The target is a ClpX-type ZB domain-containing protein from Planctomycetota, and the sequence shown may be one domain of it. Its site centres on an exposed β-strand edge, flanked by loops on one side and a helix on the other.

Target sequence: MFRPGTDEVNVQYEDVLCNFCHQPWDPDDPSRPLIEGHHGSHLCGECLSLAYQAIVHEGQNLRVEGLPCSMCLEQRDDECWRSAEFPDVCLCRRCIKQGATALEKDKEYTWKRPVSANAPASAPAIDHDEESDDDSDSCSV

Starting minibinder, 66 residues: NLEEKFIAFLDSLPEDSSSRKLFRQQLREIEELPGEEREEALELLYRRMRRFIYYDENGHFFFFIN

Modelled complex:
């Protein structure tokens, strides 16, 4: 999206916002590239990471009937992520995975595919002090 | 030439494309610059365009030409 009041014949970098967080795009930050979808919709790398974590790793689904994916405009059966701050924009699982694949293939982007939030093997300096939670995590559902 | 490829890429985008509007405007501003200042600004523009990906109506991502 463009910042409200943008002169569309005189667009500047600060006018270019992510639809999902409304942060302006930083063209000099390779860790936060911008993906343009249909009708000038924008998805930044930070929101892609949040959506990927929520949909792919956590199995969330915030799909709303009659609300198409903001990027591809399709109403598939796929899980959808929604911005907490801007809940009228959503992002389907297909676009999330295609966006992640695209950003991983090109070394121009330093964006990294999110790892699972439950990846304790990657937690180096954690002490053994959180035993208070071990009883609840053994729930076999 | 590289500049012609960038213009052709931008012209392949829909008329309501935000990246088309943005980068065509940036290119217009750069074309008013003299000499070495213009060439430095063009290199920066092309690098910035590489950090913008277009997602077409067929579900394909466009990467800027290397």
């Amino acid at each position: 999206m463009f910042r409200p009041g943008t002169d569309e014949v005189n667009v500047q970098y600060e006018d270019v916002l992510c639809n999902f967080c409304h942060q302006p795009w930083d063209p000099d930050d390779p860790s936060r590239p911008l993906i343009e979808g249909h009708h000038g919709s924008h998805l930044c790398g930070e929101c892609l990471s949040l959506a990927y974590q929520a949909i792919v790793h956590e199995g969330q689904n915030l799909r709303v009937e009659g609300l198409p994916c903001s990027m591809c405009l399709e109403q598939r059966d796929d899980e959808c992520w929604r911005s907490a701050e801007f809940p009228d924009v959503c992002l389907c699982r297909r676009c999330i995975k295609q966006g992640a694949t695209a950003l991983e293939k090109d070394k121009e982007y330093t964006w990294k595919r999110p790892v699972s939030a439950n990846a304790p093997a990657s937690a180096p300096a954690i002490d053994h002090d959180e035993e208070s939670d071990d009883d609840s995590d053994s729930c076999s559902v | 030439n590289l500049e012609e490829k960038f213009i052709a890429f931008l012209d392949s985008l829909p008329e309501d494309s935000s990246s088309r509007k943005l980068f065509r405007q940036q290119l217009r501003e750069i074309e008013e610059l003299p000499g070495e200042e213009r060439e430095e600004a063009l290199e920066l523009l092309y690098r910035r365009m590489r950090r913008f990906i277009y997602y077409d109506e067929n579900g394909h991502f466009f990467f800027f030409i290397n």

All structures and binding outcomes here are computed, not measured.

The binder's first strand pairs with the backbone of target L34 and E36. Binder S17, S18 and S19, at the start of helix 2, hydrogen-bond to target E36, while L22 and F23 meet target Y13 and W25. Across the strand, binder F61 and F63 rest against the target helix and the loop after it. Each mutant is made from, and compared with, the best design so far, called the incumbent. Substitutions always refer to the binder.

R51→H, at the end of helix 3, and I53→V, in strand 1, are together predicted to stabilize the complex. Both smaller residues keep their backbone hydrogen bonds to the target strand. Histidine stays against target P27, D28 and P30 but gives up Y109 and a salt bridge to E108, and valine no longer reaches target L103. These losses do not explain the gain. The mutant becomes the incumbent.

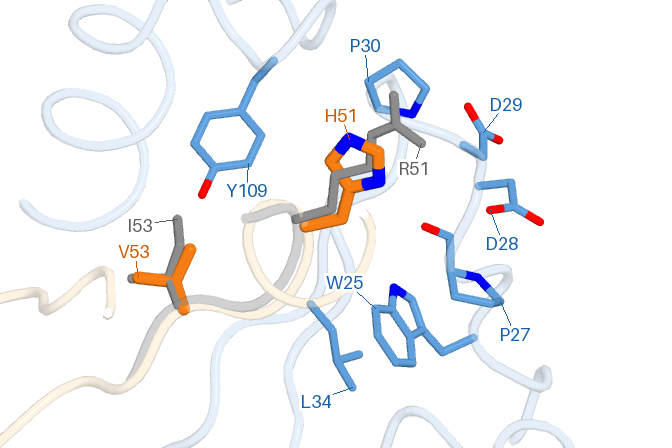
R51→H and I53→V near target P27, D28, P30 and L34, with old side chains gray, new ones orange and target residues blue. The close-ups each come from a single predicted structure, whose polar contacts are dashed; the text follows the consensus of the predictions, so the two can differ.

The mutant with R48→E in helix 3 and F61→V in strand 2 scores far below the incumbent. Glutamate hydrogen-bonds to target Y13 but replaces the salt bridge to D28 with a potentially repulsive charge. Valine loses the phenyl ring's contacts around target I35, Q98 and G99. The binder also shifts, and either substitution could be responsible.

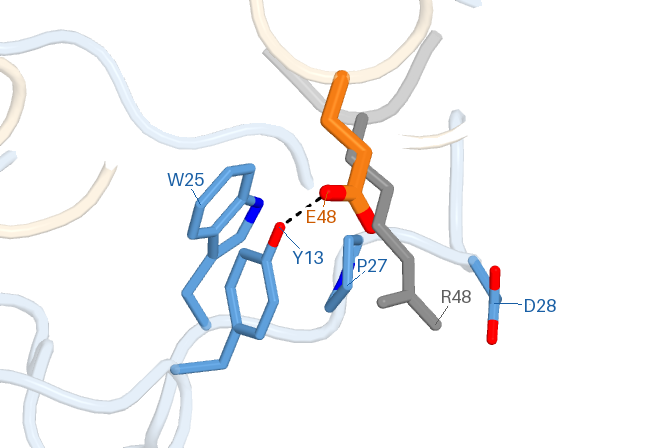
R48→E beside target Y13, P27 and D28.

R48→P and R50→K, both in helix 3, come out far behind in the prediction. Lysine preserves the salt bridge to target E108, so suspicion falls on proline. It touches target P27 but loses Y13 and D28, and it lacks the amide hydrogen that a helix normally uses.

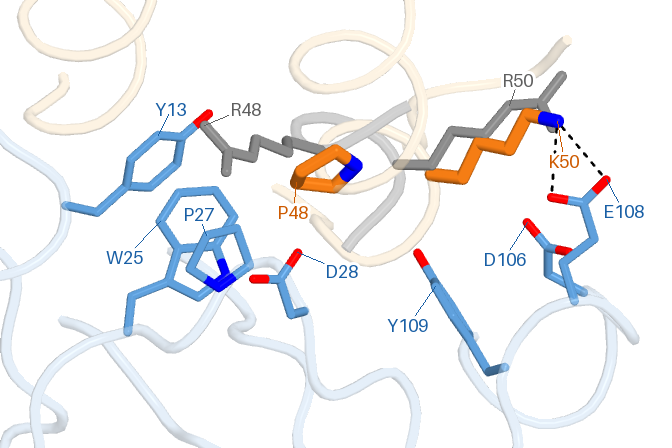
R48→P and R50→K near target Y13, P27, D28 and E108.

With R28→P in helix 2 and F63→I in the terminal loop, the mutant is expected to be a weaker binder. Isoleucine still meets target D106 and Y109. Proline removes a hydrogen bond to the backbone of target V9, and neighbouring bonds to N10 and V11 rearrange, which suggests a disturbed helix.

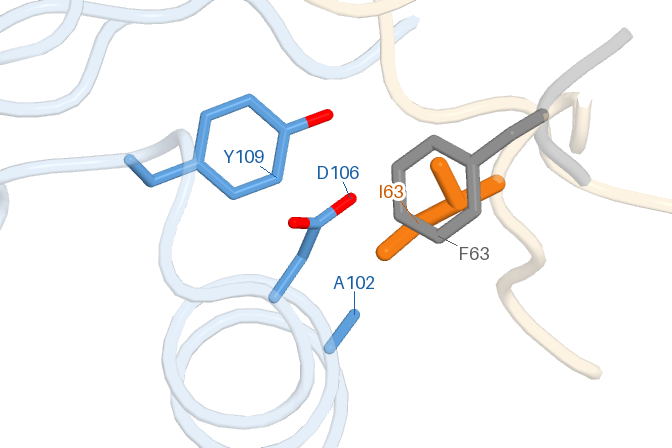
F63→I beside target A102, D106 and Y109.

Q25→Y in helix 2, combined with Y55→P in strand 1, comes out ahead in the prediction. The new tyrosine trades a hydrogen bond to target N10 for packing across N10 and V11. Proline sits against target E36 and G37, giving up a backbone bond to E36 and contacts with M71, C95 and Q98. Broader packing or a stiffer backbone may repay those losses. Both substitutions are carried forward.

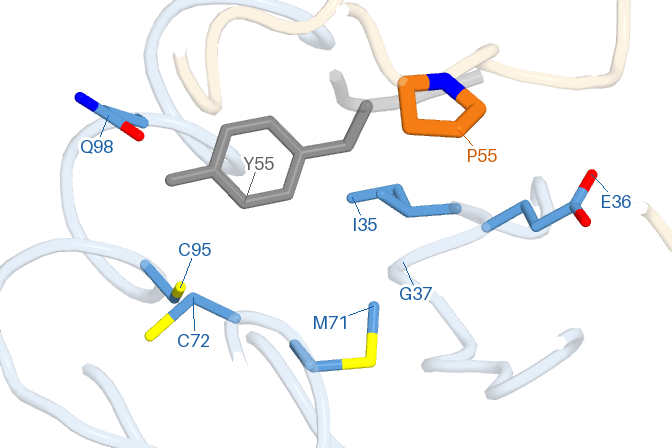
Y55→P near target E36, G37, M71, C95 and Q98.

S19→K in helix 2 and F63→A are predicted to destabilize the complex greatly. Lysine keeps its backbone bond to target E36, but the serine hydroxyl's bond disappears, as does one from binder S18. Alanine is too short to reach target D106 and Y109, so two separate patches lose contacts at once.

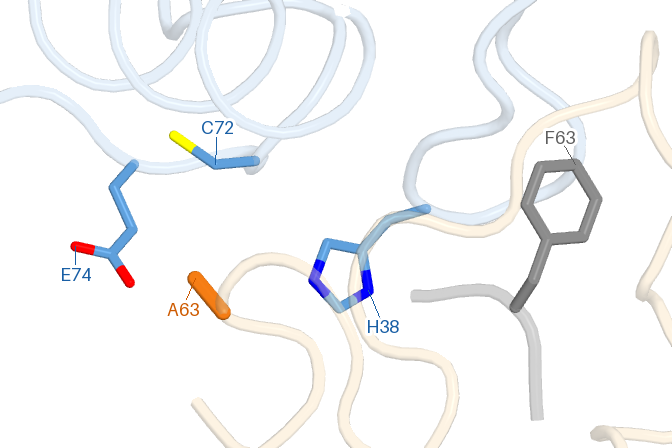
F63→A, with the old binder laid onto the new pose and target H38, C72 and E74 drawn.

The triple mutant D16→S, L22→H and L45→V scores far below the incumbent. In the loop before helix 2, serine loses aspartate's hydrogen bond to target H39. Histidine puts a polar ring among target V11, V16 and W25, probably a poor match, and loses Q12 and Y13. The helix 3 valine forfeits only a glancing contact with target Y13.

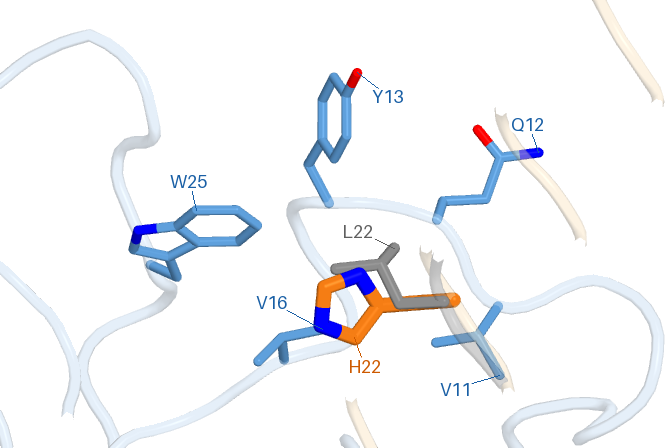
L22→H among target V11, Q12, Y13, V16 and W25.

Y25→E, V53→W and F63→V are expected to give a much weaker binder. Tryptophan reaches target A102, L103 and D106, but the backbone pairing with L34 is lost, perhaps because the bulky ring displaces the strand. Glutamate loses target V11, and valine makes no lasting contact. A side chain that touches more of the target does not guarantee a better design.

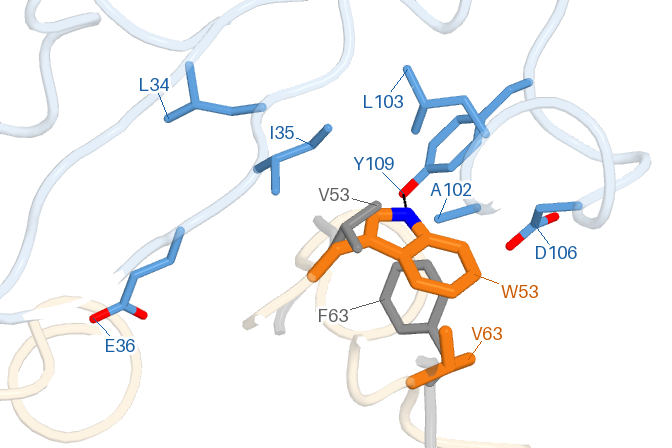
V53→W and F63→V near target L34, I35, L103, D106 and Y109.

Pairing Y25→K with R48→W puts the mutant far behind in the prediction. Lysine bonds to the backbone of target V11, while binder Q26 loses its own bond there. Tryptophan still covers target Y13 and P27 but offers D28 only a neutral hydrogen bond. Together with the glutamate and proline mutants, this suggests that position 48 benefits from positive charge, although none isolates the effect.

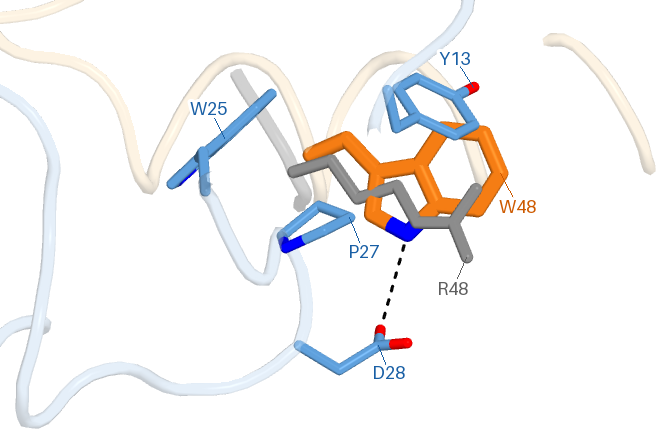
R48→W beside target Y13, P27 and D28.

A large destabilization is predicted for L45→N with F61→V. Asparagine gains a hydrogen bond to target Y13, but valine again leaves target I35, Q98 and G99 without their partner. Since F61→V has fared badly in two different combinations, this surface probably needs the reach of a larger side chain.

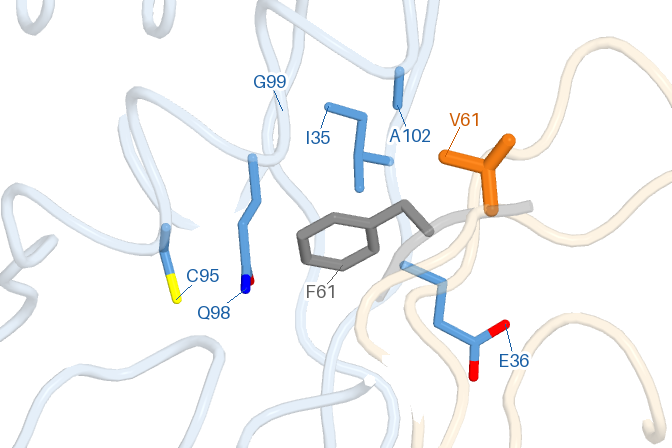
F61→V opposite target I35, Q98 and G99.

S17→A and F23→Y together score far below the incumbent. Alanine has no hydroxyl to offer target E36, and that hydrogen bond vanishes. Tyrosine only grazes target W25, where phenylalanine sits snugly. One hydroxyl thus leaves a polar site while another enters an apparently nonpolar one.

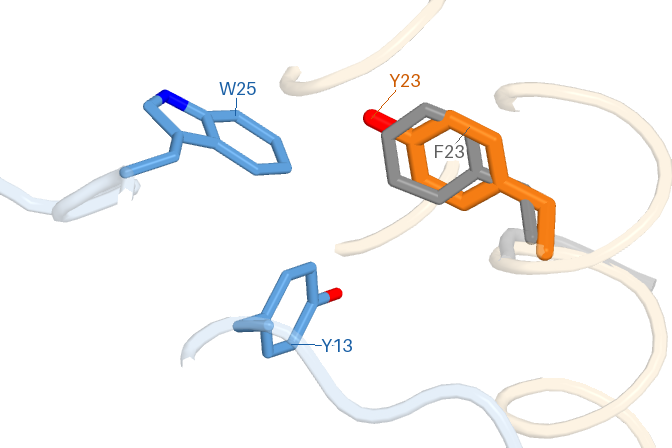
F23→Y near target Y13 and W25.

K21→G and Y25→H, a turn apart in helix 2, are predicted to destabilize the complex. Histidine forms hydrogen bonds with target V9, N10 and Q12 but no longer lies against V11. Glycine loses both the contact with target F2 and the salt bridge to E8, and it may also loosen the helix.

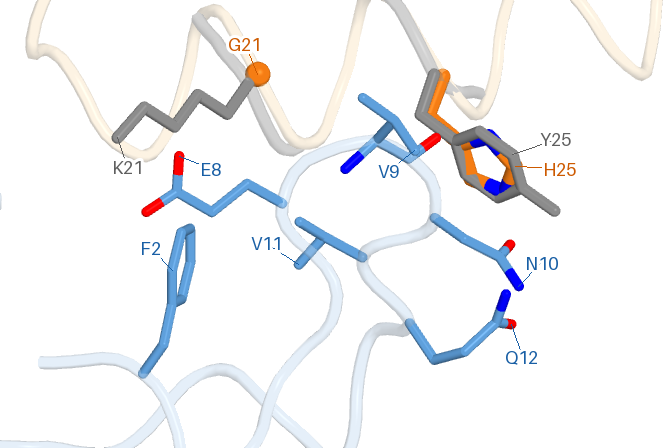
K21→G and Y25→H near target F2, E8, V9, N10 and Q12.

The mutant carrying H51→R, P55→Y and D56→S comes out behind in the prediction. Two starting residues return: tyrosine regains its backbone bond to target E36 and its reach to M71 and C95, while arginine exchanges target D28 and E108 for Y109. The strand 1 serine merely brushes target H38. The result fits the earlier gains with H51 and P55 without showing which matters.

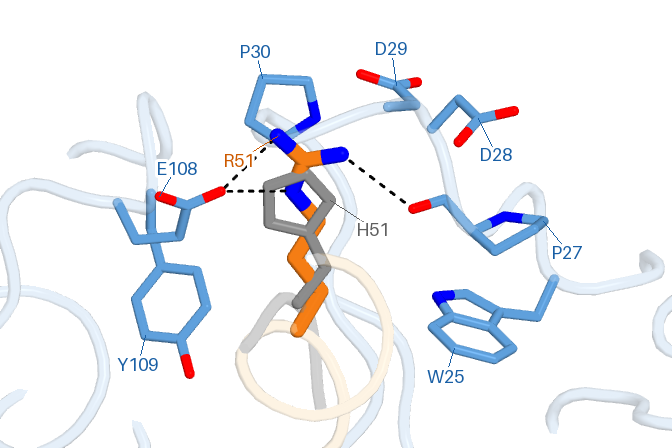
H51→R near target P27, D28, P30, E108 and Y109.

With L22→W and Q26→F in helix 2, a much weaker binder is expected. Tryptophan reaches target F2 but loses Q12 and Y13. Phenylalanine lies along target V11, Q12 and Y13, yet cannot replace glutamine's hydrogen bond to the V11 backbone. Fit seems to count for more here than aromatic bulk.

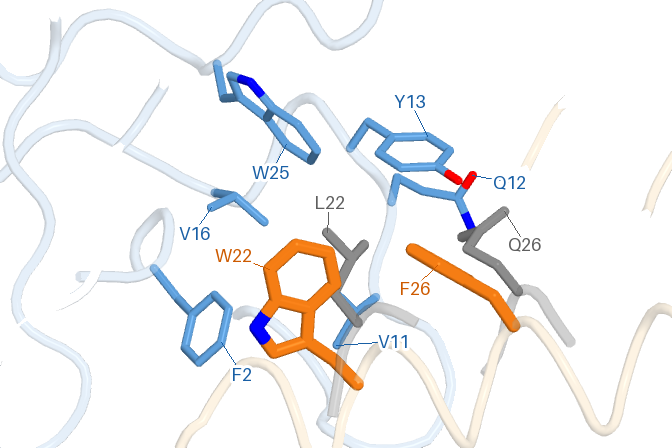
L22→W and Q26→F among target F2, V11, Q12, Y13 and W25.

D16→E with Q26→M scores far below the incumbent. Glutamate keeps the charge but loses the hydrogen bond to target H39, implying that length matters. Methionine touches target Q12 and Y13 but, like phenylalanine, has no side-chain donor for the V11 backbone.

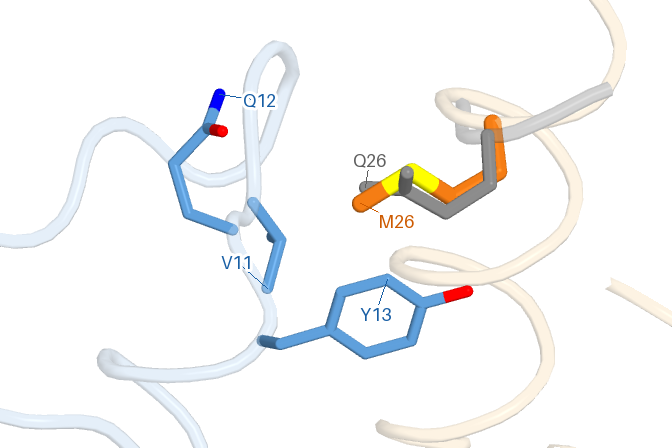
Q26→M beside target V11, Q12 and Y13.

The adjacent loop substitutions D16→L and S17→N are predicted to destabilize the complex severely. Asparagine still bonds to target E36, whereas leucine only skims H39 and G40. Serine, glutamate and leucine at position 16 all lose the bond to target H39, making it a plausible common cause.

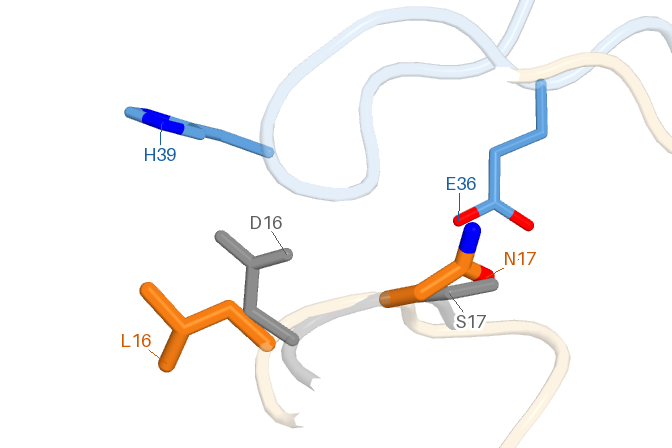
D16→L and S17→N beside target E36 and H39.

F23→H, together with F62→L in strand 2, falls far behind in the prediction. The binder cannot be placed reliably on the target, so its new contacts are unknown. In the incumbent, F23 rests on target W25 and F62 has no persistent target partner. A more polar ring at the interface or a disturbed binder fold could be responsible.

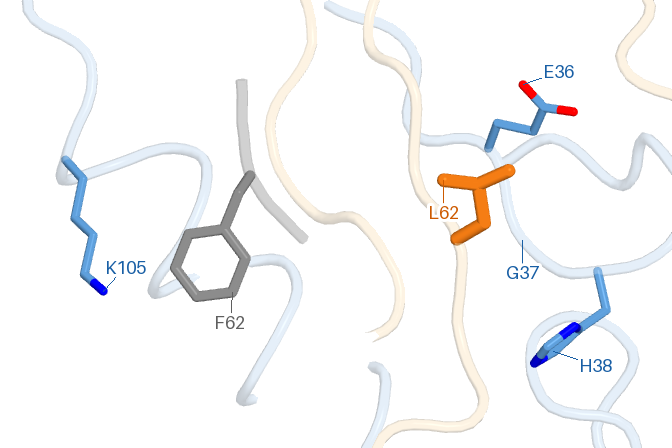
F62→L, with the mutant laid onto the earlier design's pose and target E36, G37, H38 and K105 drawn.

E4→R and D11→N in helix 1, with Y54→F in strand 1, are expected to give a much stronger binder. Neither helix position engages the target before or after, and either ring at position 54 only grazes target E36. Elsewhere, binder Y25 hydrogen-bonds to target Q12 as binder L22 leaves it, and binder H51 and F63 reach target D29 and L103. These small shifts do not readily explain the gain, which may reflect reduced negative charge or altered packing within the binder. This mutant becomes the incumbent.

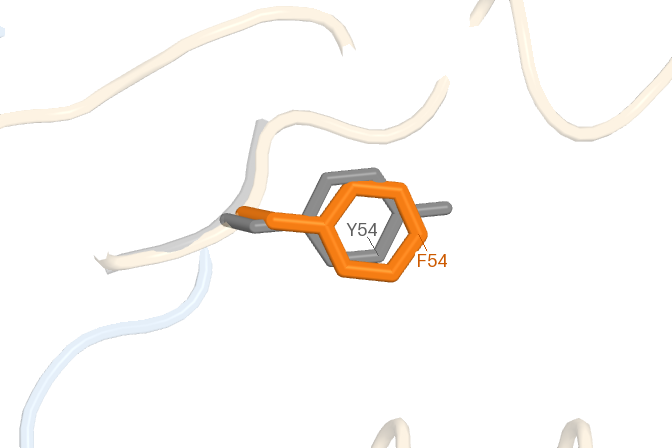
Y54→F, with no target residue close enough to be drawn.

The best design overall combines E4→R, D11→N, Q25→Y, R51→H, I53→V, Y54→F and Y55→P. It scores far above the starting binder, and its interface is predicted with confidence.

Final sequence: NLERKFIAFLNSLPEDSSSRKLFRYQLREIEELPGEEREEALELLYRRMRHFVFPDENGHFFFFIN

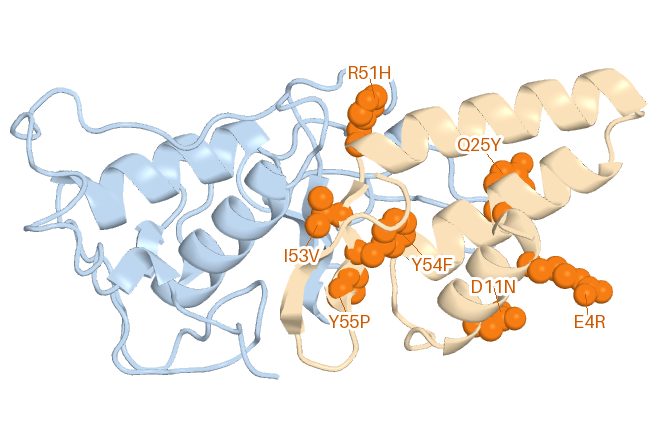
The final complex, with the target pale blue, the binder pale orange and side chains that differ from the start as orange spheres.

Because every mutant combines substitutions, the preferences of single positions remain inferences. The predictions favor a binder that pairs its backbone with target L34 and E36 through positions 51 and 53, with histidine at 51, a compact branched residue at 53 and proline accepted at 55. They favor short polar side chains nearby: aspartate at 16 for target H39, and serines at 17 to 19 around target E36. Leucine at 22 and phenylalanines at 23 and 52 suit the nonpolar patch around target W25, while phenylalanines at 61 and 63 cover the target helix. Along the rim, tyrosine at 25 and glutamine at 26 engage target N10 to Y13, and positive side chains at 21, 48 and 50 meet target E8, D28 and E108, respectively.

The predictions disfavor proline or glycine within the contacting helices, smaller residues at 61 and 63, tryptophan at 22 or 53, polar rings at 22 or 23, and the loss of the hydrogen-bonding side chains that face target H39, E36 and the V11 backbone.